User: What surface does this 94-residue minibinder cover on its target, a DUF86 domain-containing protein from Leptolyngbyaceae?

Target: MPRDLHSLFDIVHSAELVVQYTNGVLEEDFSTDEQLQDATIRRLLVIGEAAGRISEAGRNELSTIDWPKIRGLRNRLVHEYDNISLEIVWAIAQTEMTDLVSKIKPLLPTEDQLSTEE

Starting binder: SLRPLSKKEVRRIVRKEIRLAKKRINFLYGDDDDPEAQADVKLFNPAELDEDELMRRFRRYYKKYGSVNAARVQLLIYLRDRFLRKRAARRAAQ

Predicted starting complex, target first:
């Protein structure tokens, strides 16, 4: 797990930001706010890229997470960037991020634990 | 406070969420180069959904969560979970 900690922190941090950015945001408001769209998509890309760096051992330890779906998110966003449906981005932000945080965050060391572990 | 939603409003919302769920499922789980992924995404068939049941479910979410936006999100989660259960059942039967 230690080799995966940086990537797992990246996933949780970016997922928490997506939750924060889009909490209570109506779909139509998301569709007209380009700054919010860009910030959200960038964090989803970070999540997908970080998931691609997770070792096989890390994925097995966190087997309740659908790693192929999360890793595939980056590829779909990159390959379909000019044709991205903002409805889909909004729906992913609303339905996937809290679940992802809840599955990973409890397993991460706290700041105190990091200072003793190196 | 919760304003009442007409039957027509709820139906419009539910139909939109069904379409969005289908698009989201195709986006997350589809793969044109993978026949198993193609078979999986076909398990989400809007024609097989009970629209009246989904409308009642949406109203329960609206009452419980206090907003249309929150109820929409809960309906999307329900539709995703329904699809995932069907996918798991299909994969297990192979």
């Amino acid at each position: 797990m230690p080799r995966d900690l940086h990537s797992l922190f990246d996933i949780v941090h970016s997922a928490e930001l997506v939750v924060q950015y889009t909490n209570g945001v109506l779909e139509e408001d998301f569709s007209t706010d380009e700054q919010l769209q860009d910030a959200t998509i960038r964090r989803l890309l970070v999540i997908g890229e970080a998931a691609g760096r997770i070792s096989e051992a890390g994925r097995n330890e966190l087997s309740t997470i659908d790693w192929p779906k999360i890793r595939g998110l980056r590829n779909r966003l990159v390959h379909e960037y000019d044709n991205i449906s903002l409805e889909i981005v909004w729906a992913i932000a609303q339905t996937e991020m809290t679940d992802l945080v809840s599955k990973i965050k409890p397993l991460l060391p706290t700041e105190d634990q990091l200072s003793t572990e190196e | 406070s919760l304003r009442p939603l007409s039957k027509k409003e709820v139906r419009r919302i539910v139909r939109k969420e069904i379409r969005l769920a289908k698009k989201r499922i195709n986006f997350l789980y589809g793969d044109d180069d993978d026949p198993e992924a193609q078979a999986d995404v076909k398990l989400f068939n809007p024609a097989e959904l009970d629209e009246d049941e989904l409308m009642r479910r949406f109203r329960r979410y609206y009452k419980k969560y206090g907003s249309v936006n929150a109820a929409r999100v809960q309906l999307l989660i329900y539709l995703r979970d329904r699809f995932l259960r069907k996918r798991a059942a299909r994969r297990a039967a192979q």

Expert: The site is mostly helical, with adjoining loops, and mixes hydrophobic and charged side chains. The starting binder has no reliable pose there. Every structure and binding outcome here is computed, not measured.

User: Arg24, in the binder's first helix, has no defined contacts yet. How would Arg24Tyr change engagement?

Expert: It greatly strengthens predicted engagement, and this variant becomes the running best. Tyrosine packs against target Ala91, Ile92 and Glu96 and hydrogen-bonds to Thr95 and Glu96. The partly hydrophobic patch probably suits a ring better than a charge.

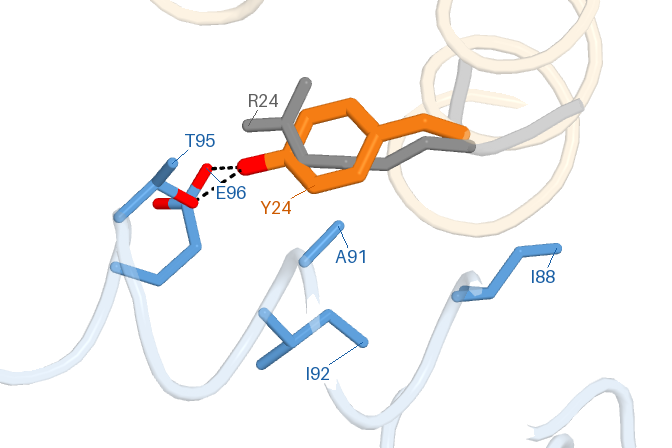
Arg24Tyr near target Ala91, Ile92, Thr95 and Glu96, with the old side chain gray, the new orange and target residues blue. The close-ups each come from a single predicted structure, whose polar contacts are dashed; the description keeps to bonds found in a majority of the models.

User: Leu76, in the binder's fourth helix, rests on target Ala91. Does binding go down with Leu76Tyr?

Expert: Yes, predicted binding drops sharply. No reliable pose remains, perhaps because the ring is too bulky here.

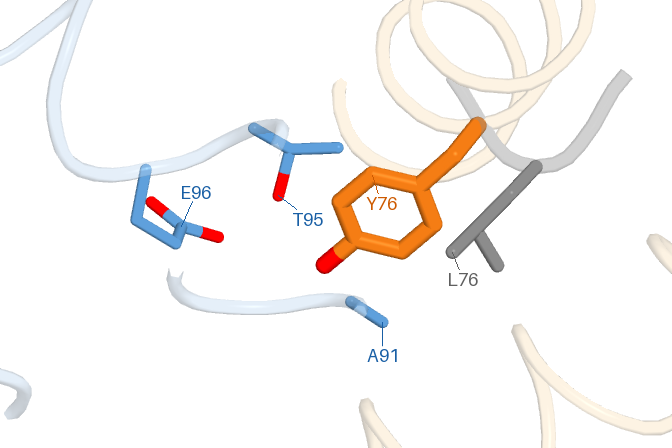
Leu76Tyr near target Ala91, Thr95 and Glu96.

User: Binder Arg80 forms salt bridges with target Glu96 and Asp99. Assess whether Arg80His damages binding.

Expert: It does; modelled binding suffers. Histidine only grazes target Lys69 and Glu96, and binder Leu28 loses packing. Histidine likely lacks the reach and charge these acids favor.

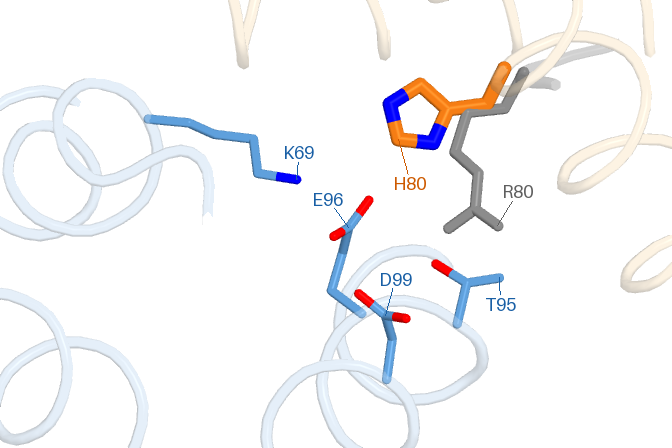
Arg80His near target Lys69, Glu96 and Asp99.

User: Binder Leu20 lies against target Glu87, and Arg80 has its salt bridges. Categorise Leu20Val with Arg80Thr.

Expert: Strongly affinity-reducing, by prediction. Valine merely brushes target Glu87 and Ile88, and threonine makes no lasting contact. Both may be too short, but their effects cannot be separated.

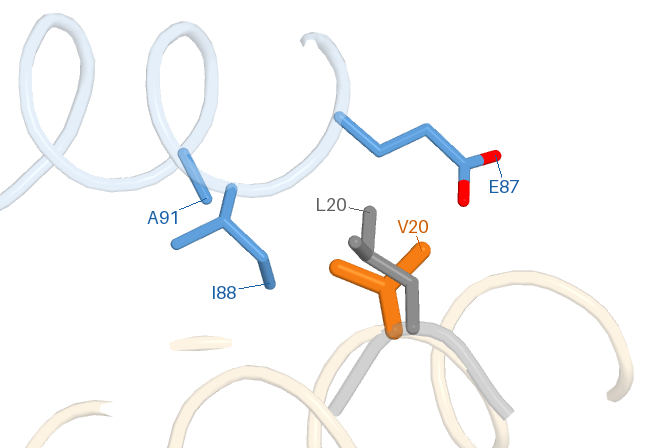
Leu20Val near target Glu87, Ile88 and Ala91.

User: Binder Leu28 touches target Lys69, Ile92 and Glu96. True or false: Leu28Pro would cost binding.

Expert: True, predicted binding is lost in part. Proline keeps only Lys69, and binder Arg80 loses target Asp99 while gaining a hydrogen bond to Thr95. Proline probably covers less surface and strains the first helix.

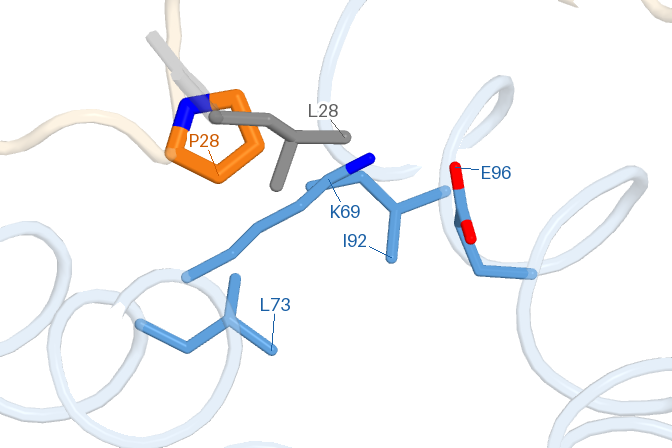
Leu28Pro near target Lys69, Ile92 and Glu96.

User: Binder Lys16 forms a salt bridge with target Glu27. How would Lys16Arg change engagement?

Expert: Predicted engagement is about unchanged, so the running best stands. Arginine pairs with both Glu27 and Glu87 on the target, to no evident benefit.

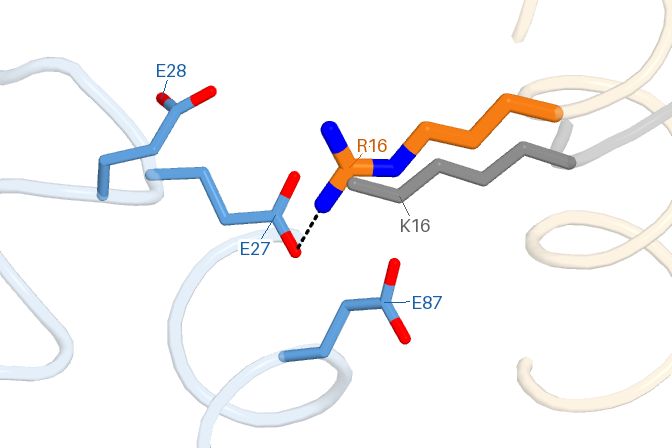
Lys16Arg near target Glu27, Glu28 and Glu87.

User: And does binding fall if Lys16Gly removes that side chain?

Expert: No, it stays about level in the prediction, and Lys16 is kept. Glycine makes no stable contact, and contacts slip elsewhere, including binder Arg80 with target Asp99. The bridge to Glu27 seems dispensable.

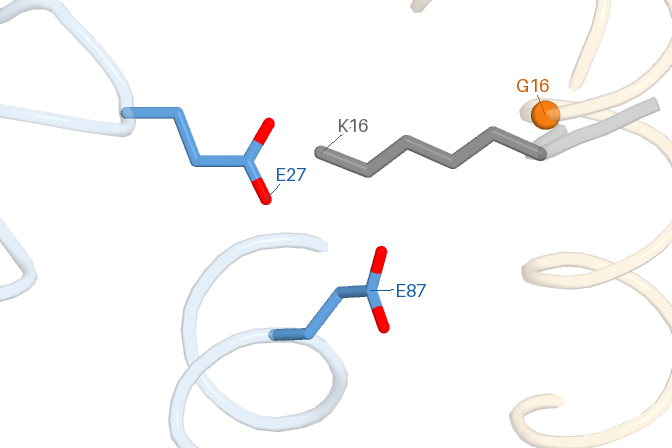
Lys16Gly near target Glu27 and Glu87.

User: Binder Tyr24 sits on the target's Ala91 patch, and binder Arg72 pairs with target Glu27. Assess whether Tyr24Pro with Arg72Glu damages binding.

Expert: It does; predicted binding suffers badly. The pose becomes uncertain. Proline may disrupt the helix and glutamate may repel Glu27, but neither is isolated.

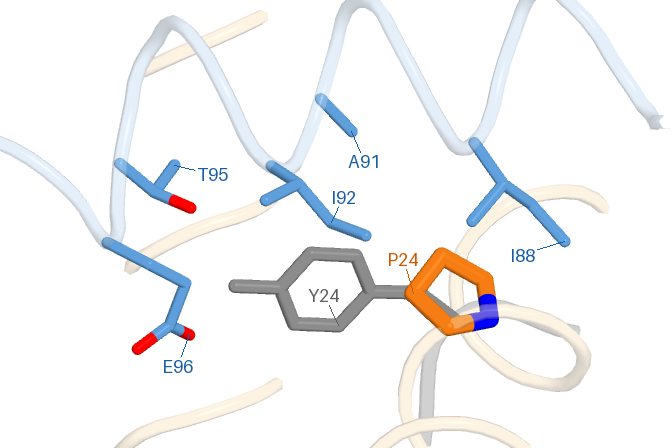
Tyr24Pro, laid onto the earlier design's pose, near target Ala91, Ile92 and Glu96.

User: Binder Gln38, in the second helix, has no lasting target contact, while Ile77, in the fourth, rests on target Thr95. Categorise Gln38Glu with Ile77Lys.

Expert: Affinity-enhancing, as computed, and both substitutions join the running best. Glutamate still makes no lasting contact, lysine keeps Thr95, and binder Tyr29 gains a hydrogen bond to target Lys69. These contacts do not reveal which substitution helps.

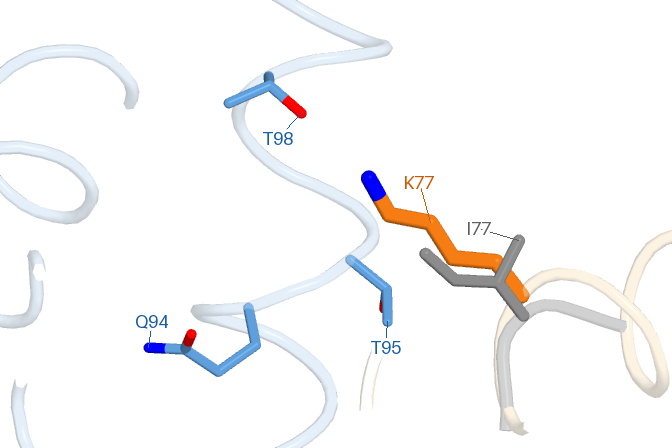
Ile77Lys near target Gln94, Thr95 and Thr98.

User: Binder Tyr24 packs and hydrogen-bonds as before, and Val73 touches target Trp90 and Gln94. True or false: Tyr24Met with Val73Ile would cost binding.

Expert: False; the variant gains predicted binding and becomes the running best. Methionine keeps target Ala91 and Ile92 without the hydrogen bonds, and isoleucine keeps valine's partners. Binder Leu76 leaves Ala91, but Leu20 gains it, and Leu20 and Arg72 both reach Trp90. The pair probably improves the hydrophobic fit.

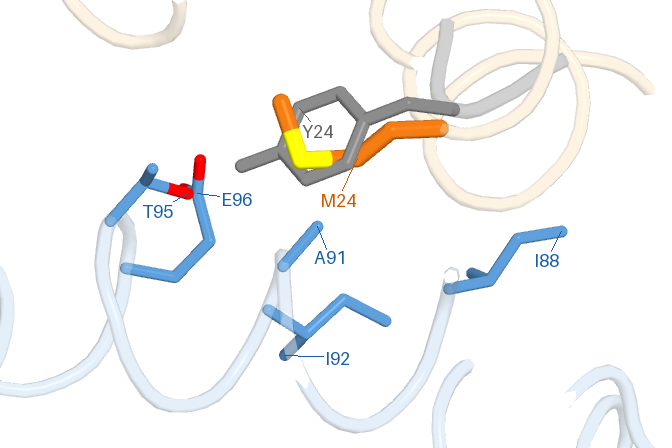
Tyr24Met near target Ala91, Ile92, Thr95 and Glu96.

User: Binder Leu20 now touches target Glu87, Ile88, Trp90 and Ala91, and Ile73 touches Trp90 and Gln94. How would Leu20Gly with Ile73Leu change engagement?

Expert: It greatly weakens modelled engagement. No dependable pose survives. Losing the central Leu20 side chain is a plausible cause, though Ile73Leu may contribute.

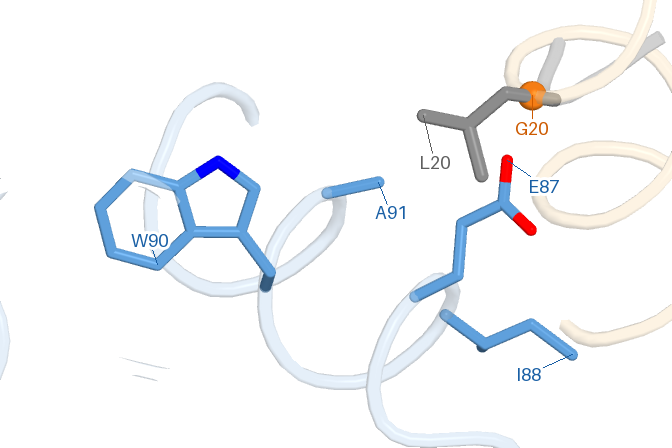
Leu20Gly near target Glu87, Ile88, Trp90 and Ala91.

User: Binder Lys23 pairs with target Glu87 and rests on Ile88, while binder Lys77 touches target Thr95. Does binding fall with Lys23Ser and Lys77Ala?

Expert: Yes, steeply, in the prediction. Serine keeps only Ile88, alanine hardly reaches Thr95, and binder Arg80 loses target Asp99. Binder Lys16 picks up Glu87, apparently without compensating. Length or charge may matter at either position.

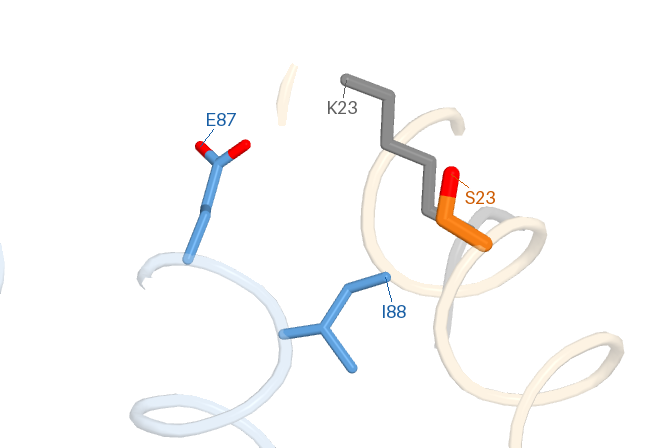
Lys23Ser near target Glu87 and Ile88.

User: Binder Arg19 has no stable target contact, and Arg72 meets target Glu27 and Trp90. Assess whether Arg19Lys with Arg72Tyr damages binding.

Expert: It doesn't; computed binding is about stable, and neither is carried forward. Lysine stays unengaged, and tyrosine keeps only Trp90, again suggesting that pairing with Glu27 is optional.

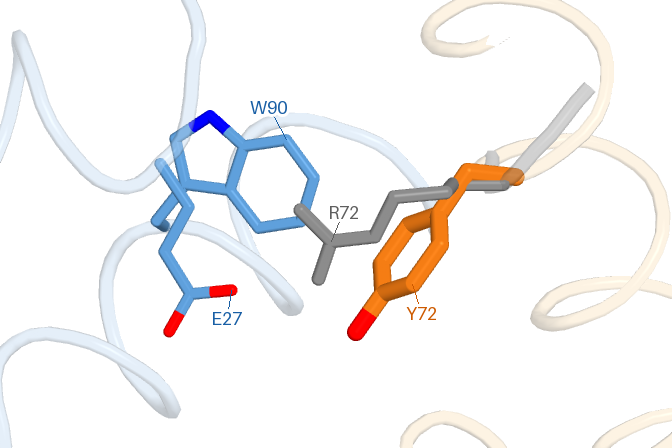
Arg72Tyr near target Glu27 and Trp90.

User: Binder Leu76 now rests on target Thr95. Categorise Leu76Phe.

Expert: Strongly affinity-reducing in the model. Phenylalanine keeps Thr95, but binder Leu20 and Ile73 both lose target Trp90. Like tyrosine, it probably crowds the interface.

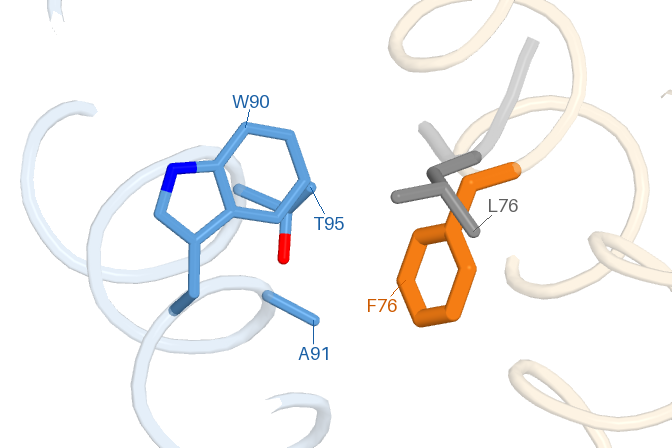
Leu76Phe near target Trp90, Ala91 and Thr95.

User: Binder Gly30, in a loop, grazes target Arg76, and binder Asn69 touches target Leu26. True or false: Gly30Asp with Asn69Phe would cost binding.

Expert: True, predicted binding declines. Yet aspartate makes a backbone hydrogen bond to Arg76, and phenylalanine spreads over target Gly24, Val25, Leu26, Trp90 and Gln94. The added contacts do not explain the decline.

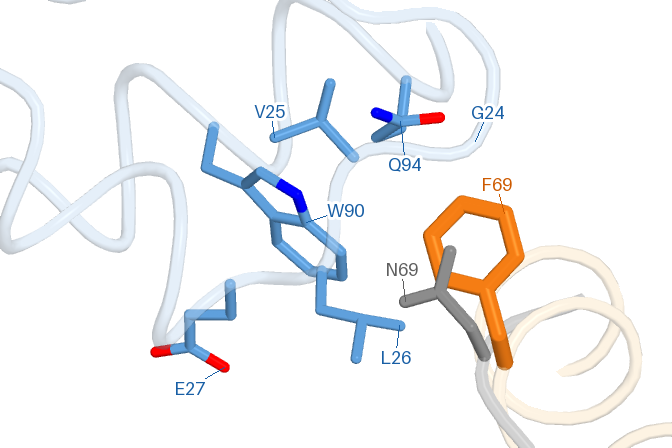
Asn69Phe near target Gly24, Val25, Leu26, Trp90 and Gln94.

User: Binder Leu28 touches target Lys69, Ile92 and Glu96, with a backbone hydrogen bond to Arg76; binder Lys77 touches target Thr95. How would Leu28Val with Lys77Ser change engagement?

Expert: Expected engagement weakens greatly. Valine loses Glu96 and Arg76, and serine scarcely meets Thr95. Binder Arg80 loses its hydrogen bond to Thr95 and sits near the like-charged target Lys69. Either shortening could be responsible.

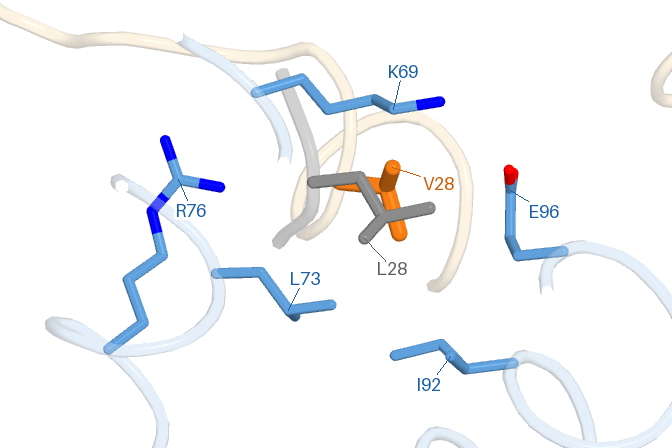
Leu28Val near target Lys69, Arg76, Ile92 and Glu96.

User: Binder Leu28 has those same contacts, and Arg80 engages target Glu96, Asp99 and the Thr95 backbone. Does binding fall with Leu28Tyr and Arg80His?

Expert: Yes, predicted binding falls far. Tyrosine preserves leucine's contacts, while histidine has just a hydrogen bond to Glu96. Histidine's earlier result makes it the likelier cause, without clearing tyrosine.

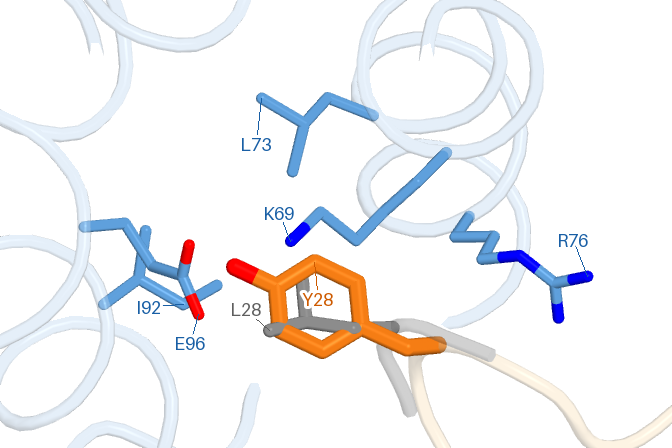
Leu28Tyr near target Lys69, Arg76, Ile92 and Glu96.

User: Binder Ile73 lies against target Trp90 and Gln94. Assess whether Ile73Trp damages binding.

Expert: It does, severely, in the model. Tryptophan adds target Ala91, but binder Leu20 loses target Trp90, and binder Lys16 and Asn69 lose their partners. The large ring likely displaces neighboring packing.

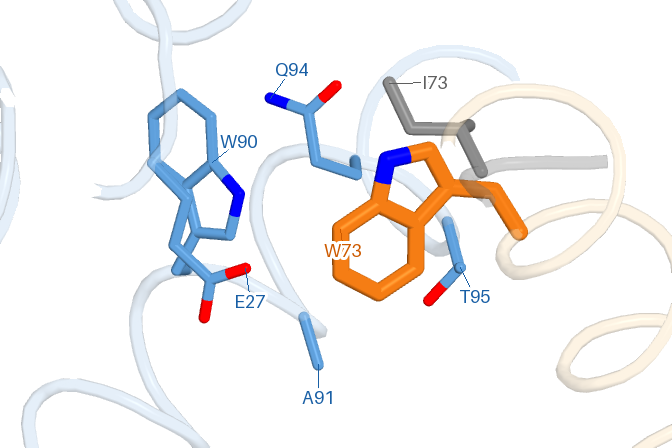
Ile73Trp near target Trp90, Ala91 and Gln94.

User: Binder Arg80 still holds target Thr95, Glu96 and Asp99. Categorise Arg80Ser.

Expert: Strongly affinity-reducing, by prediction. Serine only skims Glu96. With the histidine and threonine variants, this suggests a need for a long, positive side chain.

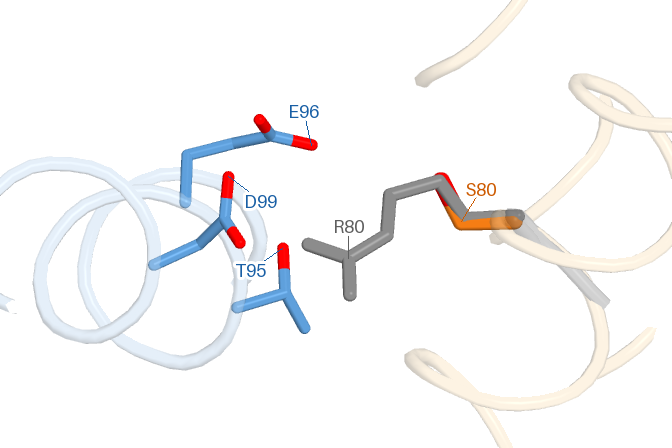
Arg80Ser near target Thr95, Glu96 and Asp99.

User: Which design is best overall, and what does this target want?

Expert: The best carries Arg24Met, Gln38Glu, Val73Ile and Ile77Lys. It has a confidently modelled interface and far better predicted binding than the start.

Final binder: SLRPLSKKEVRRIVRKEIRLAKKMINFLYGDDDDPEAEADVKLFNPAELDEDELMRRFRRYYKKYGSVNAARIQLLKYLRDRFLRKRAARRAAQ

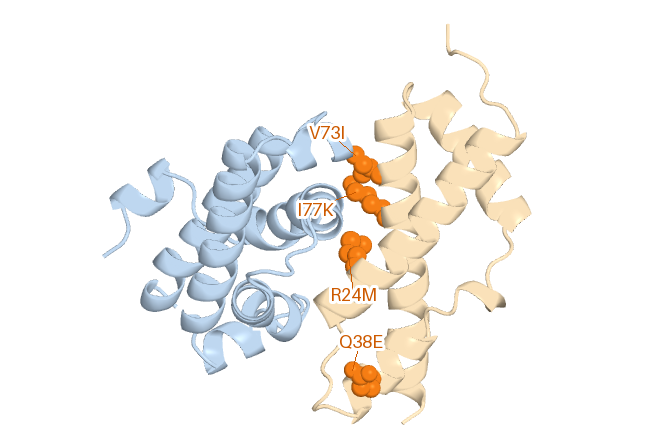
The whole final complex, with the target pale blue, the binder pale orange and side chains that differ from the start as orange spheres.

The predictions favor close hydrophobic packing over target Ile88, Trp90, Ala91 and Ile92, supplied by binder Leu20, Met24, Leu28 and Ile73, with Leu76 on target Thr95. Tyrosine at binder position 24 and valine at 73 also serve. Binder Phe27 covers target Arg76, Leu77, Glu80, Ile88 and Ile92, though no substitution tests it.

They also favor binder Arg80 facing target Glu96 and Asp99 and, on evidence from paired substitutions only, binder Lys23 beside target Glu87 and a sizeable side chain at binder position 77. Salt bridges to target Glu27 appear optional.

They disfavor aromatic rings at binder position 76, tryptophan at 73, proline at 28 and short or uncharged residues at 80, and, less certainly, shrinking Leu20 or putting proline at 24. Extra contacts alone do not promise better predicted binding.